# Side-chain requirements for a minibinder against a Flavonifractor plautii dehydratase

A protein surface that mixes nonpolar and charged groups poses a chemical problem: a binder must cover the former without stripping water from the latter and leaving them unpaired. Here that surface belonged to the (3R)-hydroxymyristoyl-[acyl-carrier-protein] dehydratase of Flavonifractor plautii, and the binder was a 65-residue minibinder.

Target sequence: MLDILPHREPMLFIDTVSRLVPGEEAVASFRARPELPCFAGHFPGTPVLPGVYTIEAAAQAADILMMTTERYAGKLPLFMGVREATFRRKILPGDTLEIHVSLLEEKTERAIAACRGQVFVEGVLAADLELRLAFR

Starting binder sequence: RVVIRIKKENGVLRMTADDIETREEAERVAEIMRNFLVNFMRARAEVRIEEDEDGRYIVTARAVR

The two are predicted to dock like this:
Amino acid sequence: MLDILPHREPMLFIDTVSRLVPGEEAVASFRARPELPCFAGHFPGTPVLPGVYTIEAAAQAADILMMTTERYAGKLPLFMGVREATFRRKILPGDTLEIHVSLLEEKTERAIAACRGQVFVEGVLAADLELRLAFR
Amino acid sequence: RVVIRIKKENGVLRMTADDIETREEAERVAEIMRNFLVNFMRARAEVRIEEDEDGRYIVTARAVR
């Protein structure tokens, strides 16, 4: 009974956020802890972080980026999808994802935004994403 | 440009920004932190503005139950 219960807090993947400029850019971190259950099944003998985890972490970073602006105060973020995703290298147990998110486009009247998410591991680009968000 | 750092320490979510030049900017940062904790994390927020030895401002916030 996760985020659908009124008194439960959202599950936050993000460990830290630095360099947050609300509505413009932010840097977030997520450590792909070896204890994550996904590593047992993805894949036995060769654990790799599933791309959906990378997307979710980047989406949370983008939510934070946009939710810290005044215009979306009191609204809930809705993940509308990924327009484009490029995965350039495997992310392994114990890796720390350094996630750079920035605003690409915003339609404030409709409360929708597109954000870029660039994910680095040890300074090397591992994923490049375009995320679509809405706010209610 | 202000940098806000967000960390979890002993199960408590904390936010910190330092090296802020003006009180007006510090108050804006405090509002941002409150919005994050209240609206995104759905928590009650304790937010504090302090002045350091150099006359620069430090804003800290933490989630409370």
């Amino acid at each position: 009974m996760l985020d659908i219960l009124p008194h439960r807090e959202p599950m936050l993947f993000i460990d830290t956020v630095s360099r947050l400029v609300p509505g413009e850019e932010a840097v977030a971190s997520f450590r792909a802890r070896p204890e994550l259950p996904c590593f047992a099944g993805h894949f036995p003998g060769t654990p790799v972080l599933p791309g959906v985890y990378t997307i979710e972490a980047a989406a949370q970073a983008a939510d934070i980026l946009m939710m810290t602006t005044e215009r979306y105060a009191g609204k809930l973020p809705l993940f509308m999808g990924v327009r484009e995703a490029t995965f350039r290298r495997k992310i392994l147990p114990g890796d720390t994802l350094e996630i750079h998110v920035s605003l690409l486009e915003e339609k404030t009247e409709r409360a929708i935004a597109a954000c870029r998410g660039q994910v680095f591991v040890e300074g090397v680009l591992a994923a490049d994403l375009e995320l679509r968000l809405a706010f209610r | 440009r202000v940098v806000i750092r967000i960390k979890k320490e002993n199960g408590v979510l904390r936010m910190t920004a330092d090296d802020i030049e003006t009180r007006e900017e510090a108050e804006r940062v405090a509002e941002i932190m409150r919005n994050f904790l209240v609206n995104f994390m759905r928590a009650r927020a304790e937010v504090r503005i302090e002045e350091d030895e150099d006359g620069r401002y430090i804003v800290t916030a933490r989630a409370v139950r």

All structures and effects on binding were computed, not measured. Each design was made from, and compared with, the best so far, termed the current lead. Residues belong to the binder unless identified as the target's.

## Helix 1, strand 1 and adjoining loops

In design 1, E31T appeared inconsequential for predicted binding. The starting binder could not be placed reliably on the target, and the threonine introduced into helix 1 found no consistent partner there.

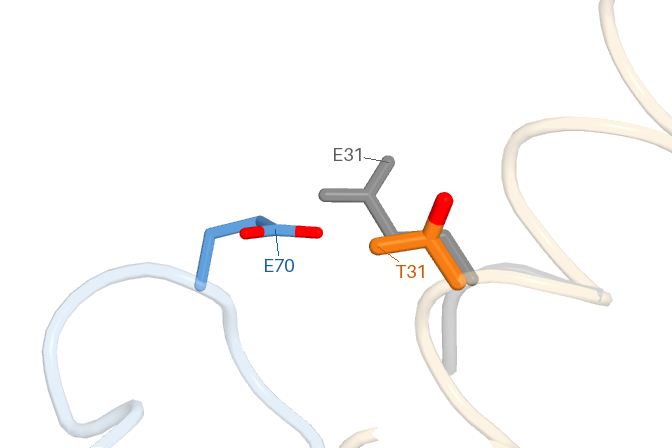
E31T is shown with target E70, with the old side chain in gray, the new one in orange and target residues in blue. The close-ups each come from a single predicted structure, whose polar contacts are dashed; the text follows the consensus of the predictions, so the two can differ.

Following K8V and F36Q, design 2 was expected to bind less tightly than the starting binder. It lost a charge from strand 1 and an aromatic ring from helix 1, but neither binder had a dependable placement, so contacts could not explain the decline.

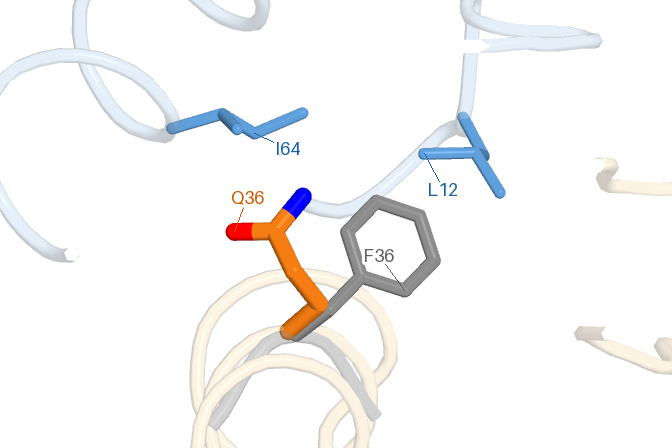
F36Q is shown with target L12 and I64, with the old binder superposed on the new pose.

In design 3, E31I and R42S were predicted to be neutral for binding. Removing two opposite charges left the binder's position unresolved.

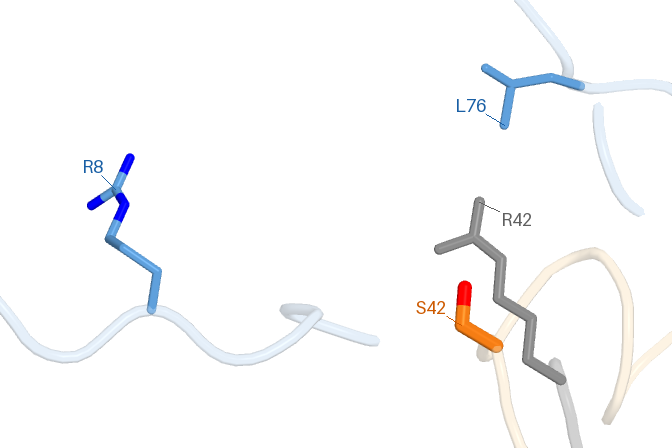
R42S is shown with target R8 and L76.

E31D, in design 4, appeared to make little difference to modelled binding. The shorter acid left the placement uncertain and, like threonine and isoleucine, revealed no preference at position 31.

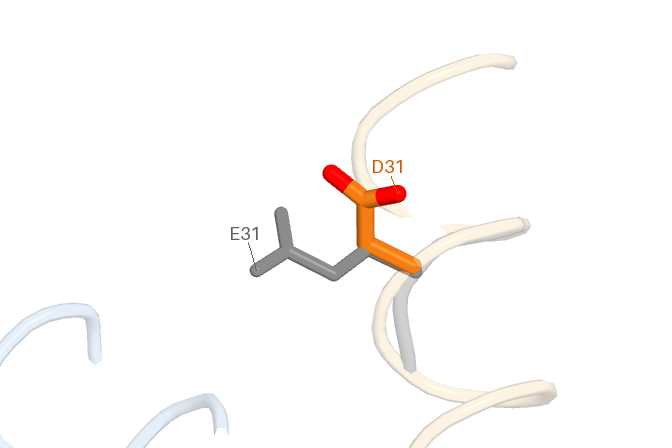
E31D is shown with the old binder superposed on the new pose.

With R1M and N35T, design 5 was expected to bind about as tightly as the current lead. An uncharged first side chain and a branched polar residue in the helix produced no defined interface.

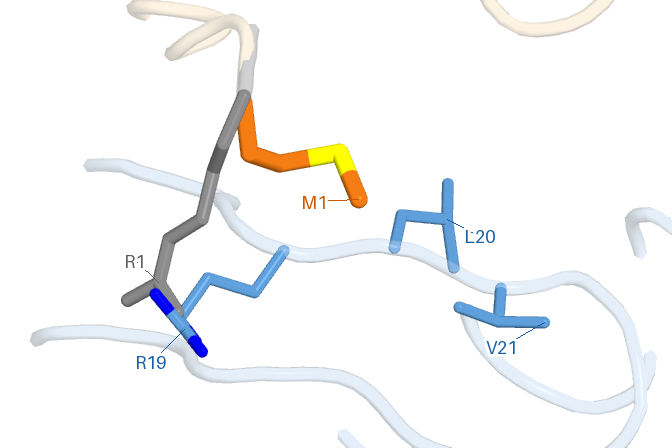
R1M is shown with target R19, L20 and V21, with the old binder superposed on the new pose.

R1K and K8Y, combined in design 6, were predicted to leave binding essentially unchanged. One kept a positive charge and the other exchanged a charge for a ring, and the binding mode remained ambiguous.

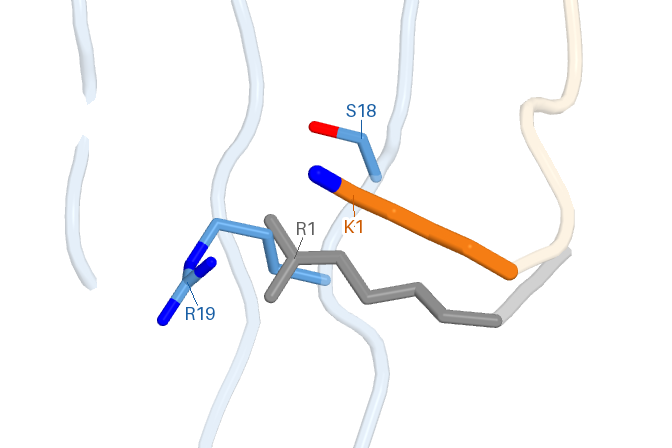
R1K is shown with target S18 and R19, with the old binder superposed on the new pose.

In design 7, I4D and A43K appeared detrimental to predicted binding. Both replaced nonpolar side chains with charged ones, and aspartate is generally a poor strand former, but there were no trustworthy contacts from which to assign a cause. The starting binder remained the current lead.

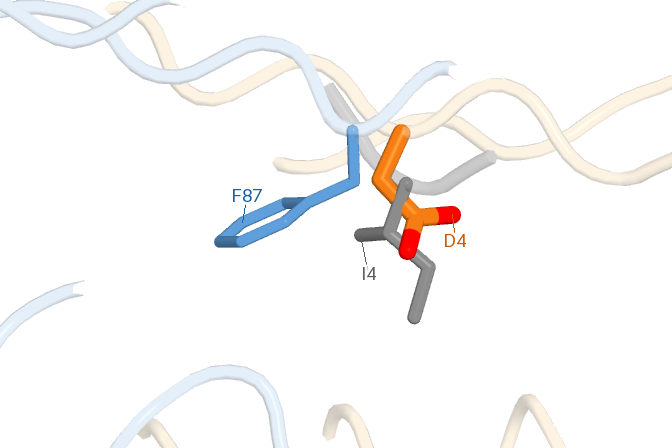
I4D is shown with target F87, with the old binder superposed on the new pose.

## Strand 2 and the helix face

Following L13F, design 8 was expected to bind far more tightly, and it became the current lead. The previously unplaced binder adopted a defined position, with F13 of strand 2 resting against target M11. Aromatic rings associate favorably with methionine, and the broader side chain plausibly supplied an anchor that leucine had not.

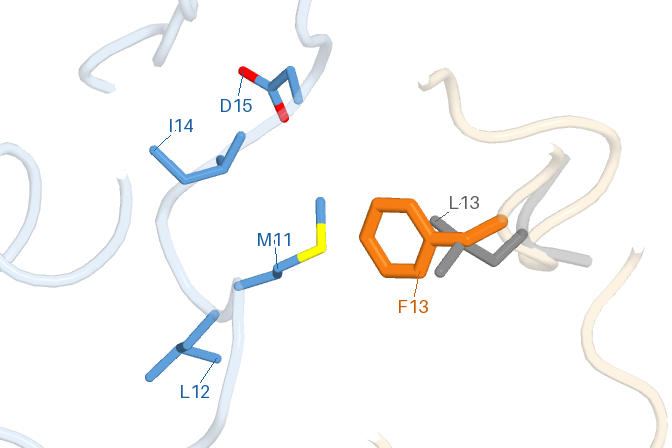
L13F is shown with target M11, L12, I14 and D15.

In design 9, F13M and I32N were predicted to be strongly detrimental to binding. M13 met target L12 instead of M11. Whereas I32 had touched target T68 and E70, N32 engaged only T68, adding a hydrogen bond to its backbone. F36 also lost target M11, and F40 lost target P10 and M67. The new bond apparently could not offset this wider loss of packing, which could not be assigned to either substitution alone.

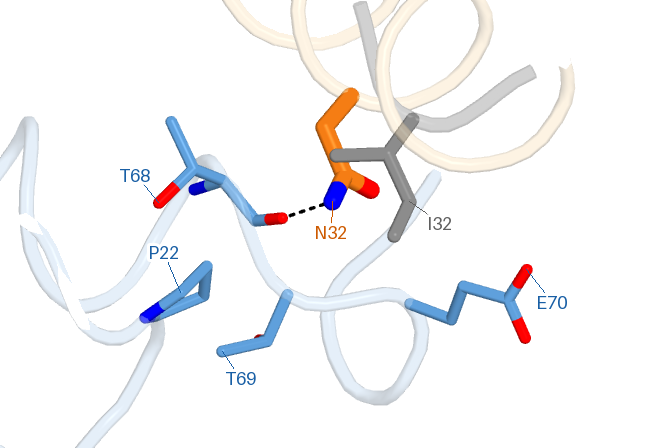
I32N is shown with target P22, T68, T69 and E70.

R1K and I32R appeared beneficial to predicted binding in design 10, and both were carried forward. K1 preserved the salt bridge to target E24 but, unlike R1, neither touched target V21 nor approached the like charge of target R19. R32 traded isoleucine's packing against target T68 and E70 for a hydrogen bond to the T68 backbone, while N35 and N39 lost target A73 and G74, respectively. Reduced repulsion, the new bond or both may have accounted for the gain.

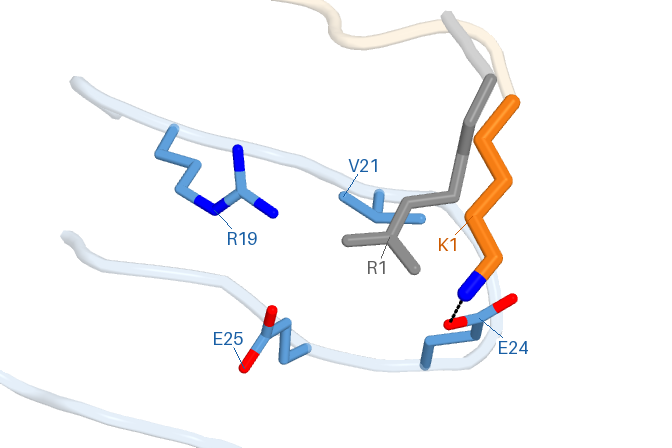
R1K is shown with target R19, V21, E24 and E25.

After R32H and F40W, design 11 was expected to bind far less tightly than the current lead. R32 had bonded to the target backbone and F40 had sat among target P10, D63, M67 and P77, but the variant had no reliable placement. Histidine may have been too short or tryptophan too bulky.

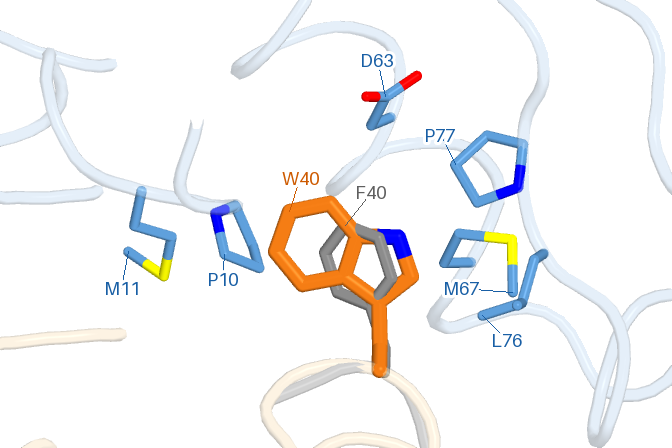
F40W is shown with target P10, M11, D63, M67, L76 and P77, with the variant superposed on the earlier pose.

In design 12, the reversions F13L and R32I were predicted to be highly detrimental to binding. The binder shifted: L13 met target L12 instead of M11, and I32 touched target T68 without the hydrogen bond. F36 lost target M67, and F40 and M41 lost target P10, although N39 gained target G74 and M41 gained target L12. The resemblance to design 9 suggested that phenylalanine at position 13 helped seat the helix, though position 32 changed in both.

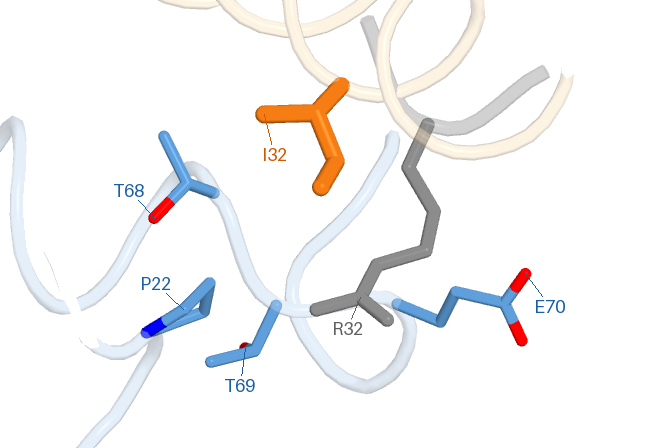
R32I is shown with target P22, T68, T69 and E70.

V2F and F36W appeared severely detrimental to modelled binding in design 13. V2 had only grazed target L20, V21 and P22, whereas F36 had nestled among target M11, I64, M67 and T68. The variant could no longer be placed with confidence. Crowding at position 36 seemed the likelier cause, but it was not tested separately.

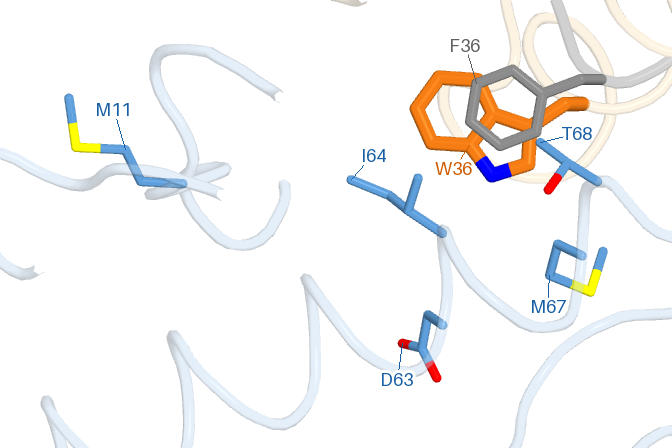
F36W is shown with target M11, D63, I64, M67 and T68.

## The strand edge and the end of the helix

Following I6V and K8G, design 14 was expected to bind much less tightly. I6 had engaged target V17 through both packing and a backbone hydrogen bond, and K8 had brushed target D15. The variant had no well-defined interface. Valine offers less surface and glycine makes a strand more flexible, so either could have loosened this pairing.

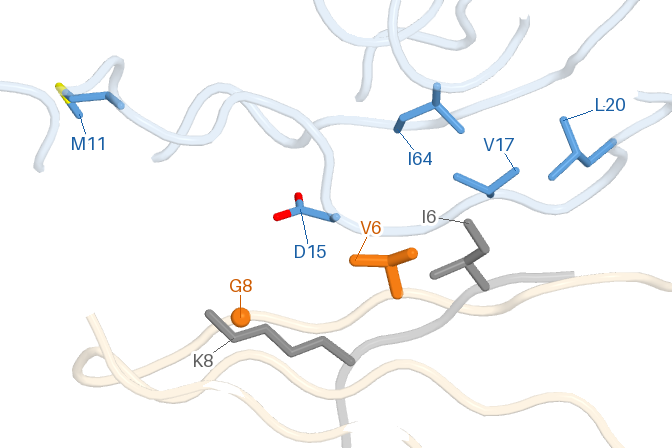
I6V and K8G are shown with target M11, D15, V17, L20 and I64.

R5Q was predicted to be neutral for binding in design 15 and was not retained. Both side chains made only glancing contact with target V17 and S18, consistent with a peripheral position. N35 and N39 regained target A73 and G74 without evident benefit.

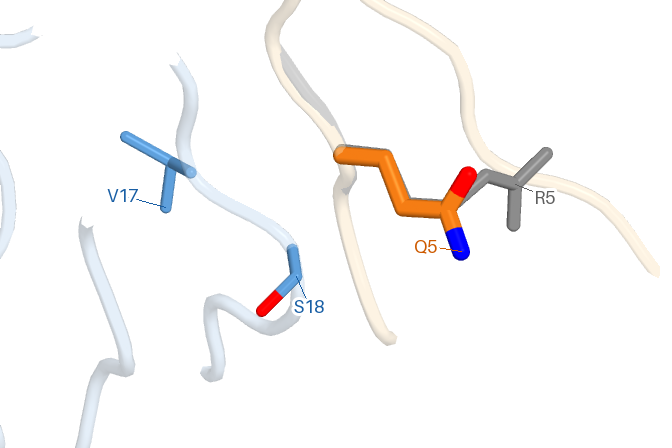
R5Q is shown with target V17 and S18.

In design 16, I4F and F40L appeared strongly detrimental to predicted binding. F4 kept isoleucine's backbone hydrogen bond to target L20 and its contacts with target L20 and P22. L40 retained target M67 but lost target P10, D63 and P77, and M41 also lost P10. A new backbone bond from K8 to target D15 and contact between N35 and target A73 did not compensate. This pointed to underfilling at position 40, without excluding a cost from F4.

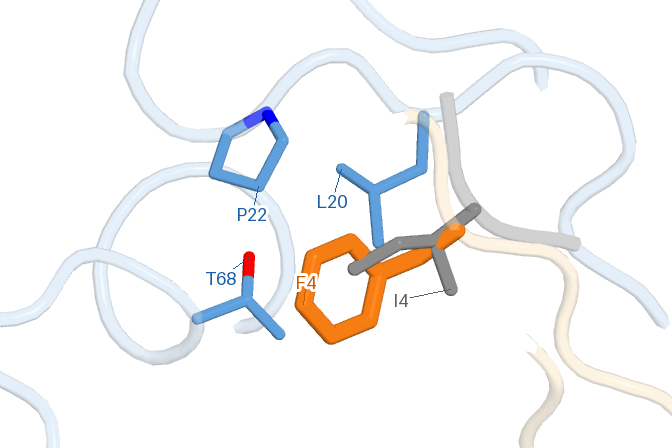
I4F is shown with target L20, P22 and T68.

With L37I and F40Y, design 17 was expected to bind more tightly, and it became the current lead. Neither residue at position 37 touched the target consistently. Y40 kept target P10, D63 and P77, exchanged target M67 for M11, and added a hydrogen bond to D63. K8 gained a backbone bond to target D15, while M41 lost target P10. Tyrosine probably helped by keeping the ring while giving the acid a polar partner, although L37I could have acted through the binder's fold.

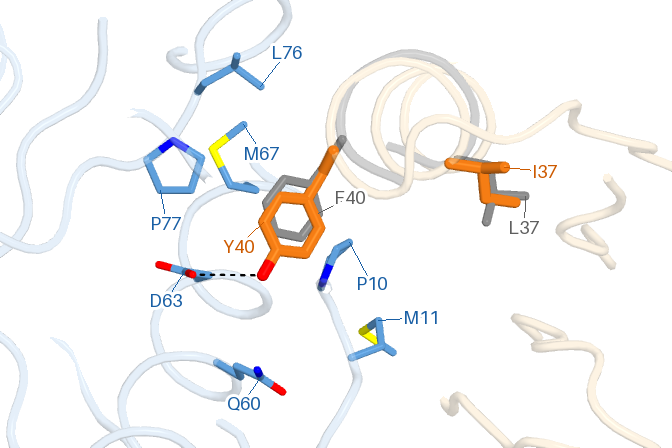
F40Y and L37I are shown with target P10, M11, Q60, D63, M67, L76 and P77.

In design 18, V2T was predicted to be neutral for binding and was not retained. Threonine, similar in shape to valine, likewise skimmed target L20, V21 and P22. An added contact between I4 and target P22 brought no clear advantage.

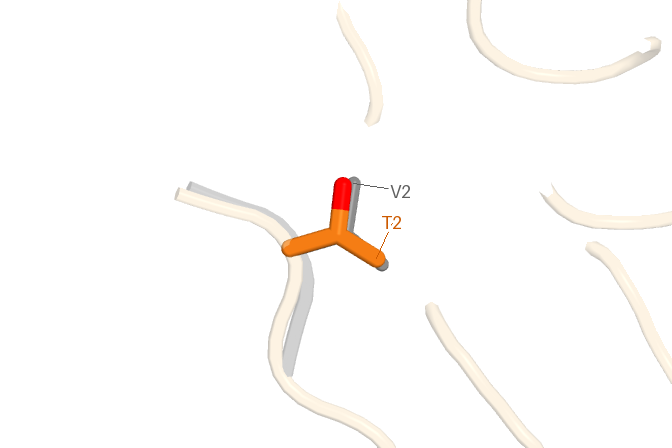
V2T is shown, with no target residue near enough to be drawn.

## The whole interface

Design 17 was the best overall. It carried R1K, L13F, I32R, L37I and F40Y, had a confidently modelled interface, and was predicted to bind far better than the starting binder.

Final binder sequence: KVVIRIKKENGVFRMTADDIETREEAERVAERMRNFIVNYMRARAEVRIEEDEDGRYIVTARAVR

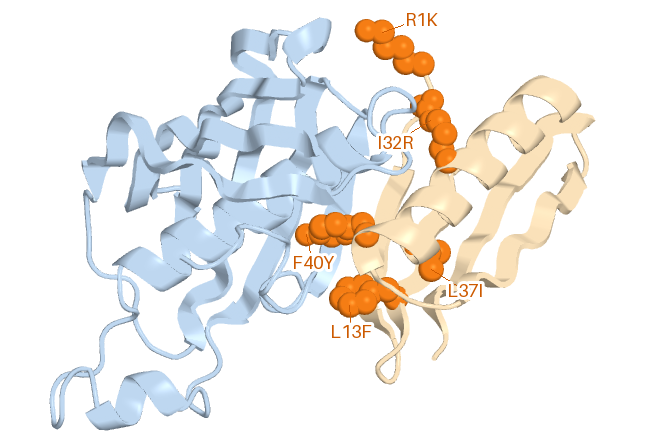
The final complex is shown with the target in pale blue, the binder in pale orange and side chains differing from the start as orange spheres.

The predictions favored a paired strand beside a group of aromatic side chains. I4, I6 and K8 formed backbone hydrogen bonds with target L20, V17 and D15, respectively. Phenylalanine at position 13, the only gain isolated by a single substitution, lay against target M11, as did M41. F36 covered target I64, M67 and T68, and position 40 appeared best served by a single ring able to hydrogen-bond to target D63. At the margins, the favored design had long, positively charged side chains: K1 paired with target E24, and R32 now rested against target E70 instead of bonding to T68.

The predictions disfavored designs with aliphatic residues at positions 13 or 40, tryptophan at 36 or 40, glutamine at 36, or poor strand formers at 4 or 8, although each of these was introduced alongside another substitution. The lightly engaged positions 2 and 5 tolerated the polar replacements tried.